# Mutations in a minibinder against an EthD domain-containing protein

The target was an EthD domain-containing protein from Polyporales.

Target sequence: MSATISEPTSTLRQDRVRAVALMYPKEGVSFEEFDKYWLEEHSKVFTSIAIVKKNLTKYEQFHFNPTVNQALQTQGSPALPHAGMAIFEAESYEKLMKVFKDSEYVRVVMPDEEKFFDRSKSTVLTGPFATIFGQ

Starting binder sequence: DEEFEEKISRLSPRNQRELRQILEENPSDELYEFAFEQVRDILEYEDEARAAEGEEDEEEREELREELDSMMDWQFLMMRFYLAIQQ

A model of the two together, with the target as the first chain:
Amino acid sequence: MSATISEPTSTLRQDRVRAVALMYPKEGVSFEEFDKYWLEEHSKVFTSIAIVKKNLTKYEQFHFNPTVNQALQTQGSPALPHAGMAIFEAESYEKLMKVFKDSEYVRVVMPDEEKFFDRSKSTVLTGPFATIFGQ
Amino acid sequence: DEEFEEKISRLSPRNQRELRQILEENPSDELYEFAFEQVRDILEYEDEARAAEGEEDEEEREELREELDSMMDWQFLMMRFYLAIQQ
Repeated sequence: MSATISEPTSTLRQDRVRAVALMYPKEGVSFEEFDKYWLEEHSKVFTSIAIVKKNLTKYEQFHFNPTVNQALQTQGSPALPHAGMAIFEAESYEKLMKVFKDSEYVRVVMPDEEKFFDRSKSTVLTGPFATIFGQ
Repeated sequence: DEEFEEKISRLSPRNQRELRQILEENPSDELYEFAFEQVRDILEYEDEARAAEGEEDEEEREELREELDSMMDWQFLMMRFYLAIQQ
């Protein structure tokens, strides 16, 4: 009798990497103010620089719903204090990294981020991914 | 080299120490050029911001210093990211 050793048919994509940034509001900026500025103003600034559309295959903003999230955390679980998650995809780590070191990112985008975003309380994670179902 | 040292001297003491540590631990022409470009871009932003503000009170000066430190800390993360993906 032998155990089944077959691997799942799903595999991590080798043509894309993903990064996520859990974003924390700057001191003095409410989550409501953060949410509005990020969507309505910062999104235009970030997408205005050439490297973003050249190097990223996806940019999404996941805006957390604080009311629903608080309800989901009713049983003693610590809630994460972040207001949202930026989602980026690129064909490689090098292409992803180059967006965030680009001269336009540094001179145009980073100053805009300083208006609403606390980099020191925010976390960036990166890695490969697999779409098991969906788009 | 002398130009880069002048630019480094404009960073906060903490950022100067961290930058030198990263470069000393990982000597390469590519990382040095990366660092030069990042420091230059951040200092150009400082120059533009000071010119646009004119004379600032102490609170405004402190806010800009904190902003520059935050921007530089991000670039240290990008330098470490660069080093990690070379392996």

All structures and binding outcomes here are computed predictions, with no measurements behind them.

## M71I

There was reason to expect that M71I weakened binding relative to the starting design. On binder helix 4, methionine had rested against target M110 and P111, whereas isoleucine met V106 instead, and binder E67 and S70 lost their contacts with target E114. A shorter, branched side chain may have fitted this surface less well.

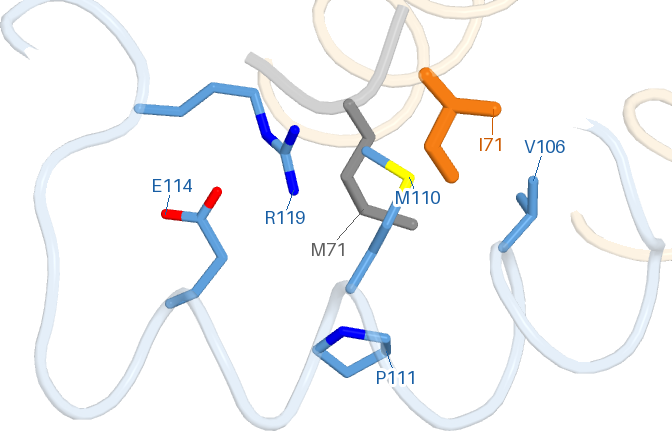
M71I beside target V106, M110, P111, E114 and R119, with the old side chain gray, the new one orange and target residues blue. Throughout, dashed lines are the polar contacts of just the one model drawn; the text counts only contacts that most of the models share.

## F34R+Q38K+E44F+E67N

F34R+Q38K+E44F+E67N could be thought of as a large downgrade to predicted binding. Binder F34 and Q38 had touched target K101, binder E44 had paired with target R107, and binder E67 had met target E114. The mutant could not be placed reliably. Adding positive charge near K101 while removing a partner of R107 was a plausible cause, though no mutation was isolated.

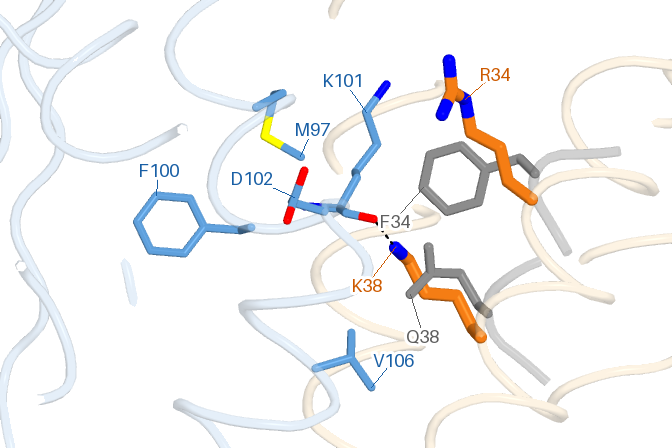
Q38K and F34R with target M97, F100, K101, D102 and V106.

## D41S

D41S was likely a setback for modelled binding. Aspartate on binder helix 3 had lain against target S103, V106 and R107, which serine only grazed. The loss of reach, or of negative charge near the arginine, may have been responsible.

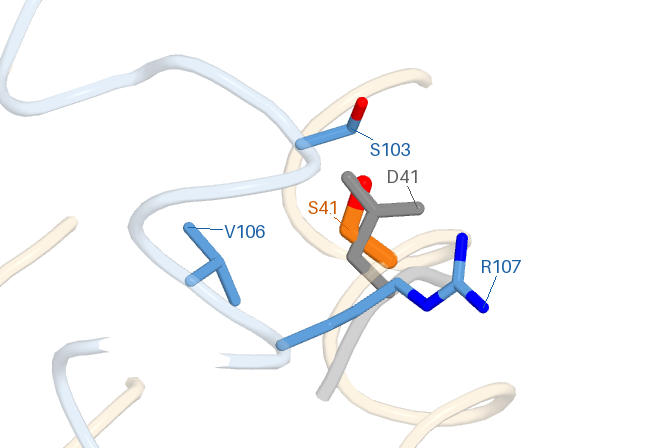
D41S with target S103, V106 and R107.

## E6R+E66R

E6R+E66R was expected to strengthen binding, and this mutant became the running best. Neither position, on binder helices 1 and 4 respectively, held a steady target contact before or after. Binder E63, however, gained a salt bridge to target K26. The benefit was presumably indirect and could not be assigned to either arginine.

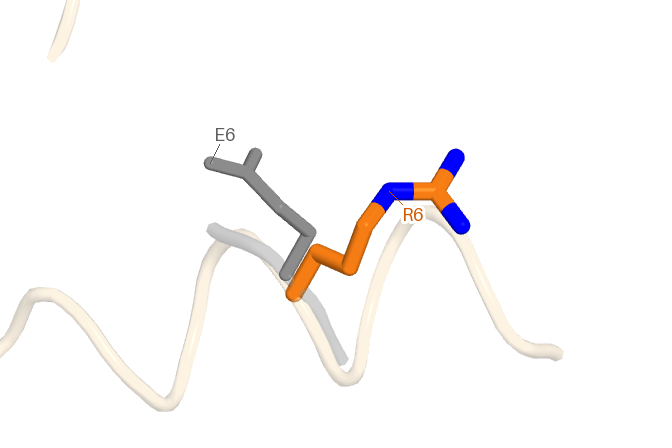
E6R, with no target residue near enough to be drawn.

## D41A

D41A amounted to a predicted downgrade from the new running best. Alanine still touched target S103 and V106, as aspartate had, but the salt bridge between binder E37 and target K101 disappeared. The cost may therefore have arisen a helical turn away from the mutation.

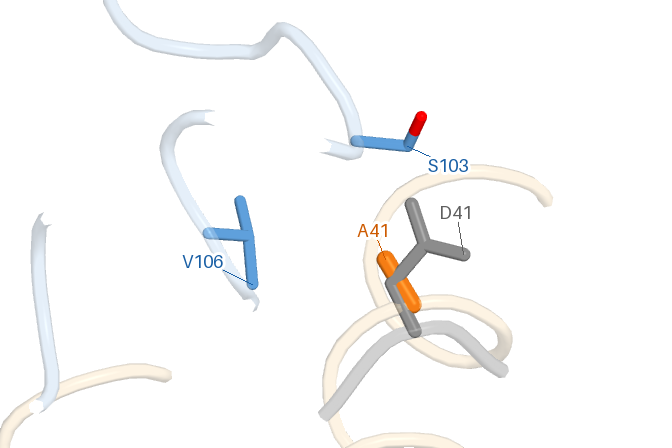
D41A with target S103 and V106.

## M71I on the E6R+E66R background

In this background, M71I was likely a large setback for computed binding. Both side chains touched target V106 and M110, but other contacts gave way: binder Q38 against target K101, binder D41 against target V106, and the new salt bridge to target K26. Branching close to the backbone may have altered how the helices sat on the target.

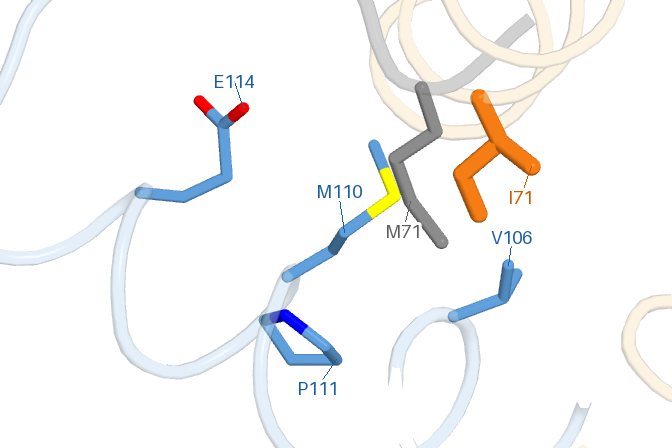
M71I with target V106, M110, P111 and E114.

## S9D+Q38R+D41E+A52S

There was reason to expect much weaker binding from S9D+Q38R+D41E+A52S. Binder Q38 had hydrogen-bonded to the backbone of target K101, whereas arginine put a like charge beside that lysine, suggesting repulsion. Binder residue 41 kept target S103 but lost V106, and salt bridges to target K101 and K26 broke. Binder positions 9 and 52 had no lasting target contact.

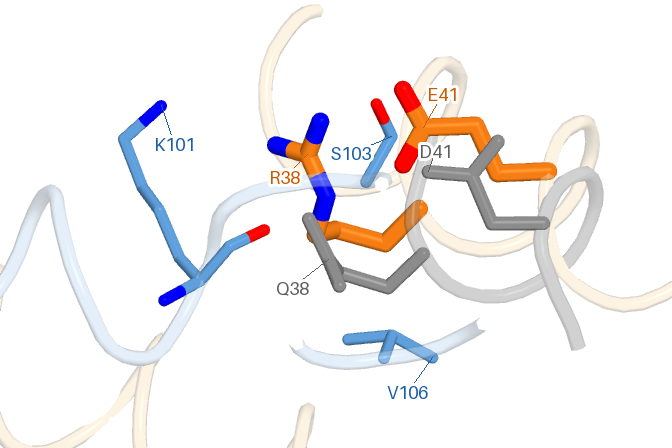
D41E and Q38R with target K101, S103 and V106.

## Y82W

Y82W could be regarded as an upgrade to predicted binding and was carried into the running best. On binder helix 4, tryptophan lay against target M97 as tyrosine had, its broader ring perhaps covering the methionine better. Along the same helix, binder M71, W74 and Q75 gained contacts with target E114, F117 and M110, respectively.

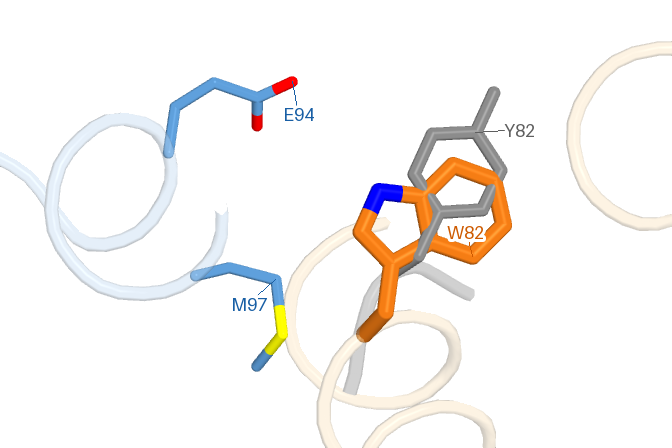
Y82W with target E94 and M97.

## Q38N+E56M

Q38N+E56M was a likely setback in the predictions. Asparagine, a carbon shorter than glutamine, lost the hydrogen bond to the backbone of target K101 and only brushed K101 and V106, although binder D41 gained a hydrogen bond to target S103. Binder loop position 56 had no steady contact in either form. The contacts did not establish which mutation was costly.

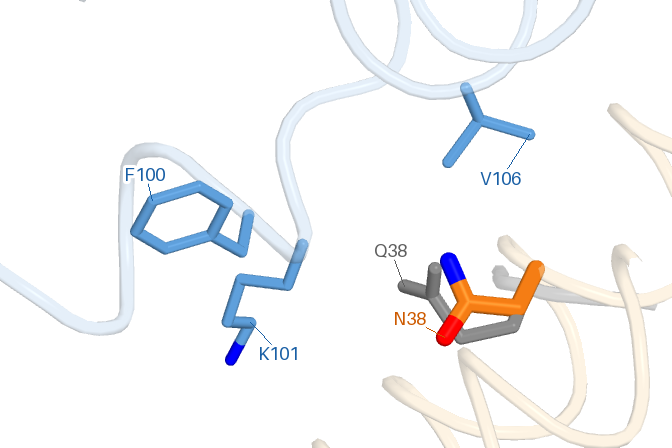
Q38N with target F100, K101 and V106.

## D41A+W74G+L77R+I85L

Stronger binding was expected of D41A+W74G+L77R+I85L, and all four mutations entered the running best. Binder W74 had covered target M110, F117, R119, S122 and V124, a patch that G74 and R77 only skimmed. Binder A41 kept target S103 and V106 but not R107, and binder L85 retained target Y93.

Meanwhile, binder S70 gained a backbone hydrogen bond with target R119, and binder M71 and Q75 reached target V106. Removing the bulky ring may have let helix 4 settle differently, but no single mutation could be credited, and D41A alone had earlier been unfavorable.

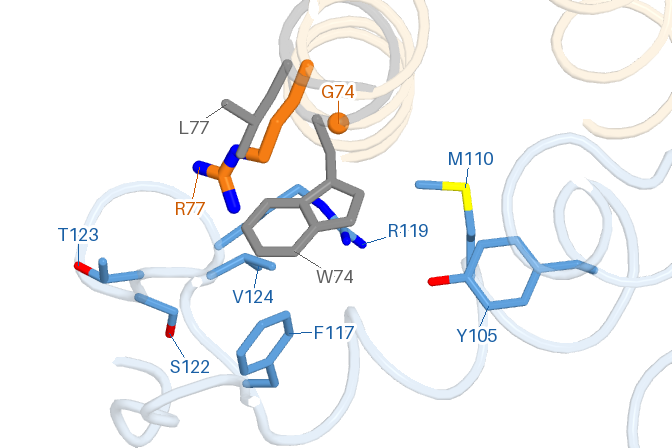
W74G and L77R with target residues including M110, F117, R119, S122 and V124.

## A41P+E48R

A41P+E48R was best read as a downgrade to modelled binding. Binder E48 had formed a salt bridge with target R107, which the like-charged arginine scarcely touched. Proline kept target V106 but lost S103 and, lacking a backbone amide hydrogen, may have strained helix 3. Either mutation could have contributed.

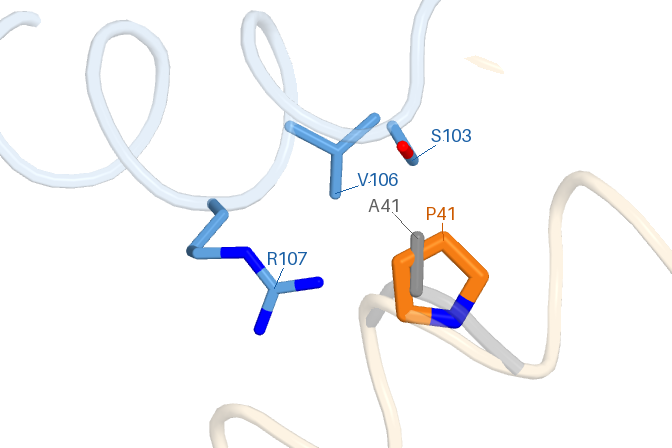
A41P with target S103, V106 and R107.

## Q38A

Q38A was likely a wash for predicted binding and was not retained. Alanine gave up the hydrogen bond and packing with target K101. Elsewhere, binder F81 gained target T126 and binder M71 lost target V106. The hydrogen bond thus appeared dispensable in this background, which cautioned against blaming its loss alone for the earlier setbacks involving position 38.

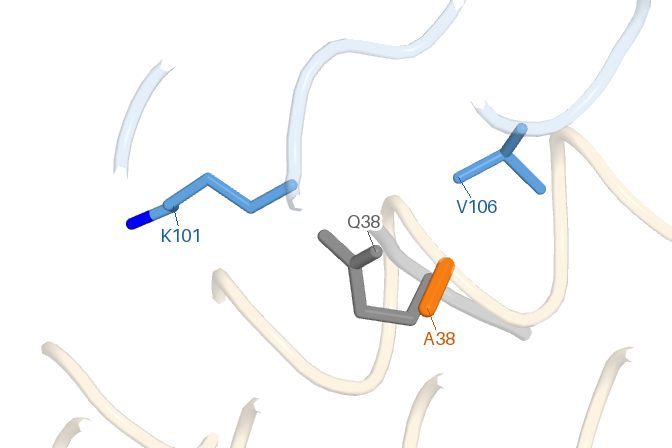
Q38A with target K101 and V106.

## E48K+M78Q

There was reason to expect that E48K+M78Q greatly weakened binding. Lysine forfeited the salt bridge to target R107. Glutamine still met target F100, but offered the aromatic ring a polar amide in place of a hydrophobic methionine. Both changes were plausibly harmful, and binder A41 and M71 also lost target S103 and V106, respectively.

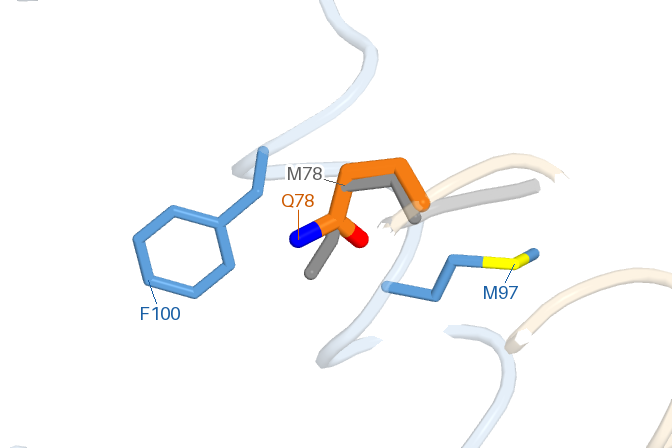
M78Q with target M97 and F100.

## Q38W+M71V+R77F+F81W

Q38W+M71V+R77F+F81W represented a large downgrade to computed binding. Binder M71 had spanned target V106, M110, P111 and E114, while binder F81 had lain against target Y93 and M97. No dependable arrangement emerged for the mutant, so its contacts could not explain the result. Valine did share isoleucine's branching, and the added aromatic bulk may have been hard to accommodate.

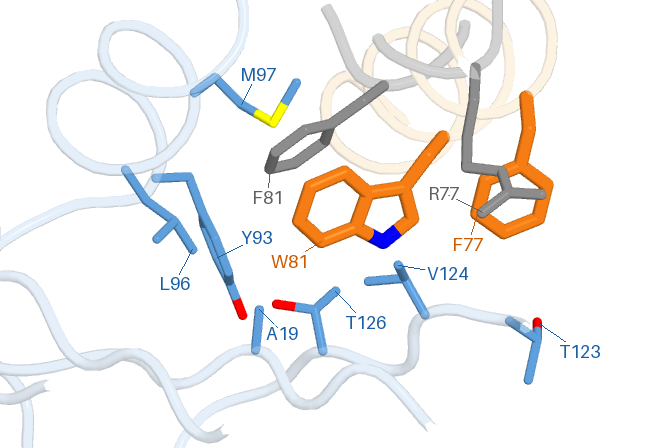
F81W and R77F with target residues including Y93, M97, V124 and T126.

## E44L

E44L likely made little difference to modelled binding, and the running best stood. The salt bridge from binder helix 3 to target R107 became a packing contact with the same residue. Leucine may have compensated by lying along the arginine's hydrocarbon stem while binder E48 still supplied a countercharge.

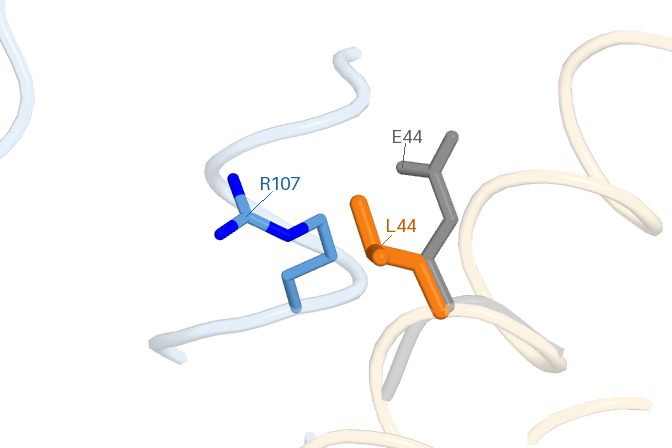
E44L with target R107.

## Q38A+E67M+R77F+L85I

Q38A+E67M+R77F+L85I was expected to make binding neither stronger nor weaker and was not carried forward. Binder M67 added target P111 to the existing E114 contact, binder F77 settled against target V124, and binder I85 kept target Y93. Against this, binder A38 lost target K101, binder S70 lost a hydrogen bond to target R119, and binder F81 exchanged target Y93 for T126. Gains and losses may have cancelled.

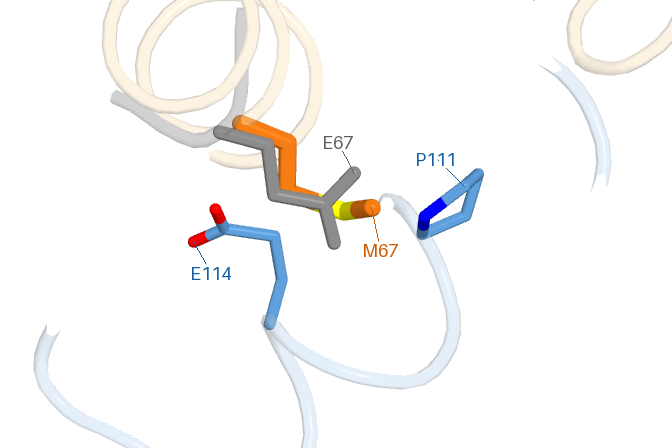
E67M with target P111 and E114.

## A41P+M71R+M78I+F81Y

A41P+M71R+M78I+F81Y could be thought of as a severe downgrade to predicted binding. Binder R71 gained a salt bridge to target E114 but lost V106, and binder Y81 added a hydrogen bond to the backbone of target Y93. Binder I78 touched target K101 as well as F100, while P41 kept alanine's contacts. However, binder Q38 lost its hydrogen bond to target K101, and binder Y45 and E63 parted from target P111 and K26. The local gains apparently did not offset this wider disturbance.

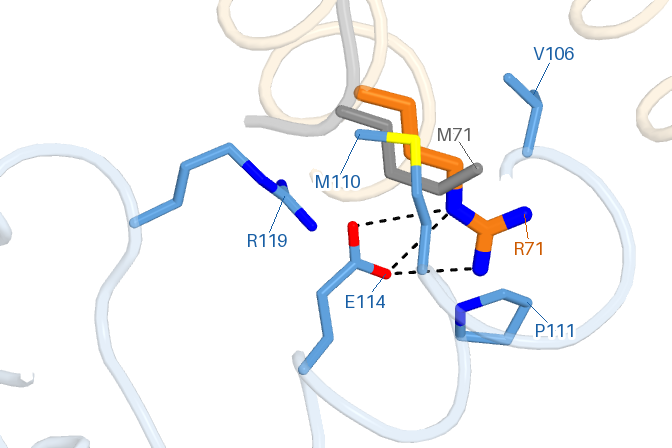
M71R with target V106, M110, P111, E114 and R119.

## E6R+D41A+E66R+W74G+L77R+Y82W+I85L

The best design overall combined E6R+E66R, Y82W and D41A+W74G+L77R+I85L. It was predicted to bind far better than the starting design, through a confidently modelled interface.

Final binder sequence: DEEFERKISRLSPRNQRELRQILEENPSDELYEFAFEQVRAILEYEDEARAAEGEEDEEEREELRRELDSMMDGQFRMMRFWLALQQ

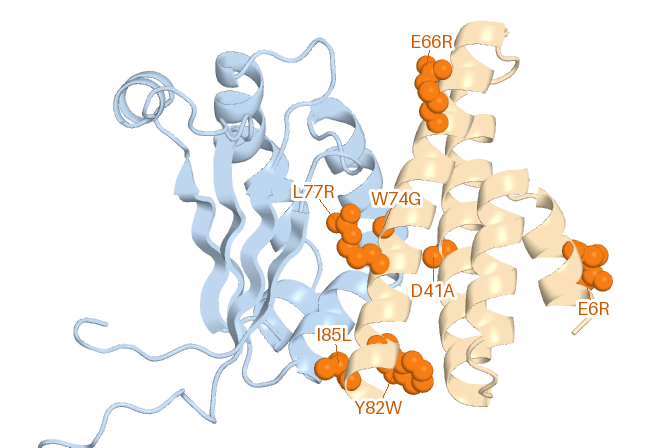
The final complex, with the target pale blue, the binder pale orange and side chains that differ from the start as orange spheres.

## What the predictions favored

On binder helix 4, the predictions favored a hydrophobic face: flexible, unbranched M71 against target V106, M110 and P111, M78 against target F100, and F81, W82 and L85 over target Y93 and M97. Tryptophan at 82 was the only improvement isolated to one mutation, whereas tryptophan at 74 could give way to glycine, at least alongside its companion mutations. Polar contacts complemented this face, with binder E63 meeting target K26, binder S70 meeting target E114 and R119, and binder Q75 meeting the backbone of target F100.

On binder helix 3, the predictions favored an acidic residue at 48 opposite target R107, while tolerating leucine at 44 and alanine at 38. Shrinking binder D41 was unfavorable on its own and was retained only in combination.

The clearest mutation to avoid was isoleucine at binder position 71. Positive charges facing target K101 or R107, proline at binder position 41, and other replacements of binder M71 or M78 were also disfavored, though only in combined mutants that left their individual costs uncertain.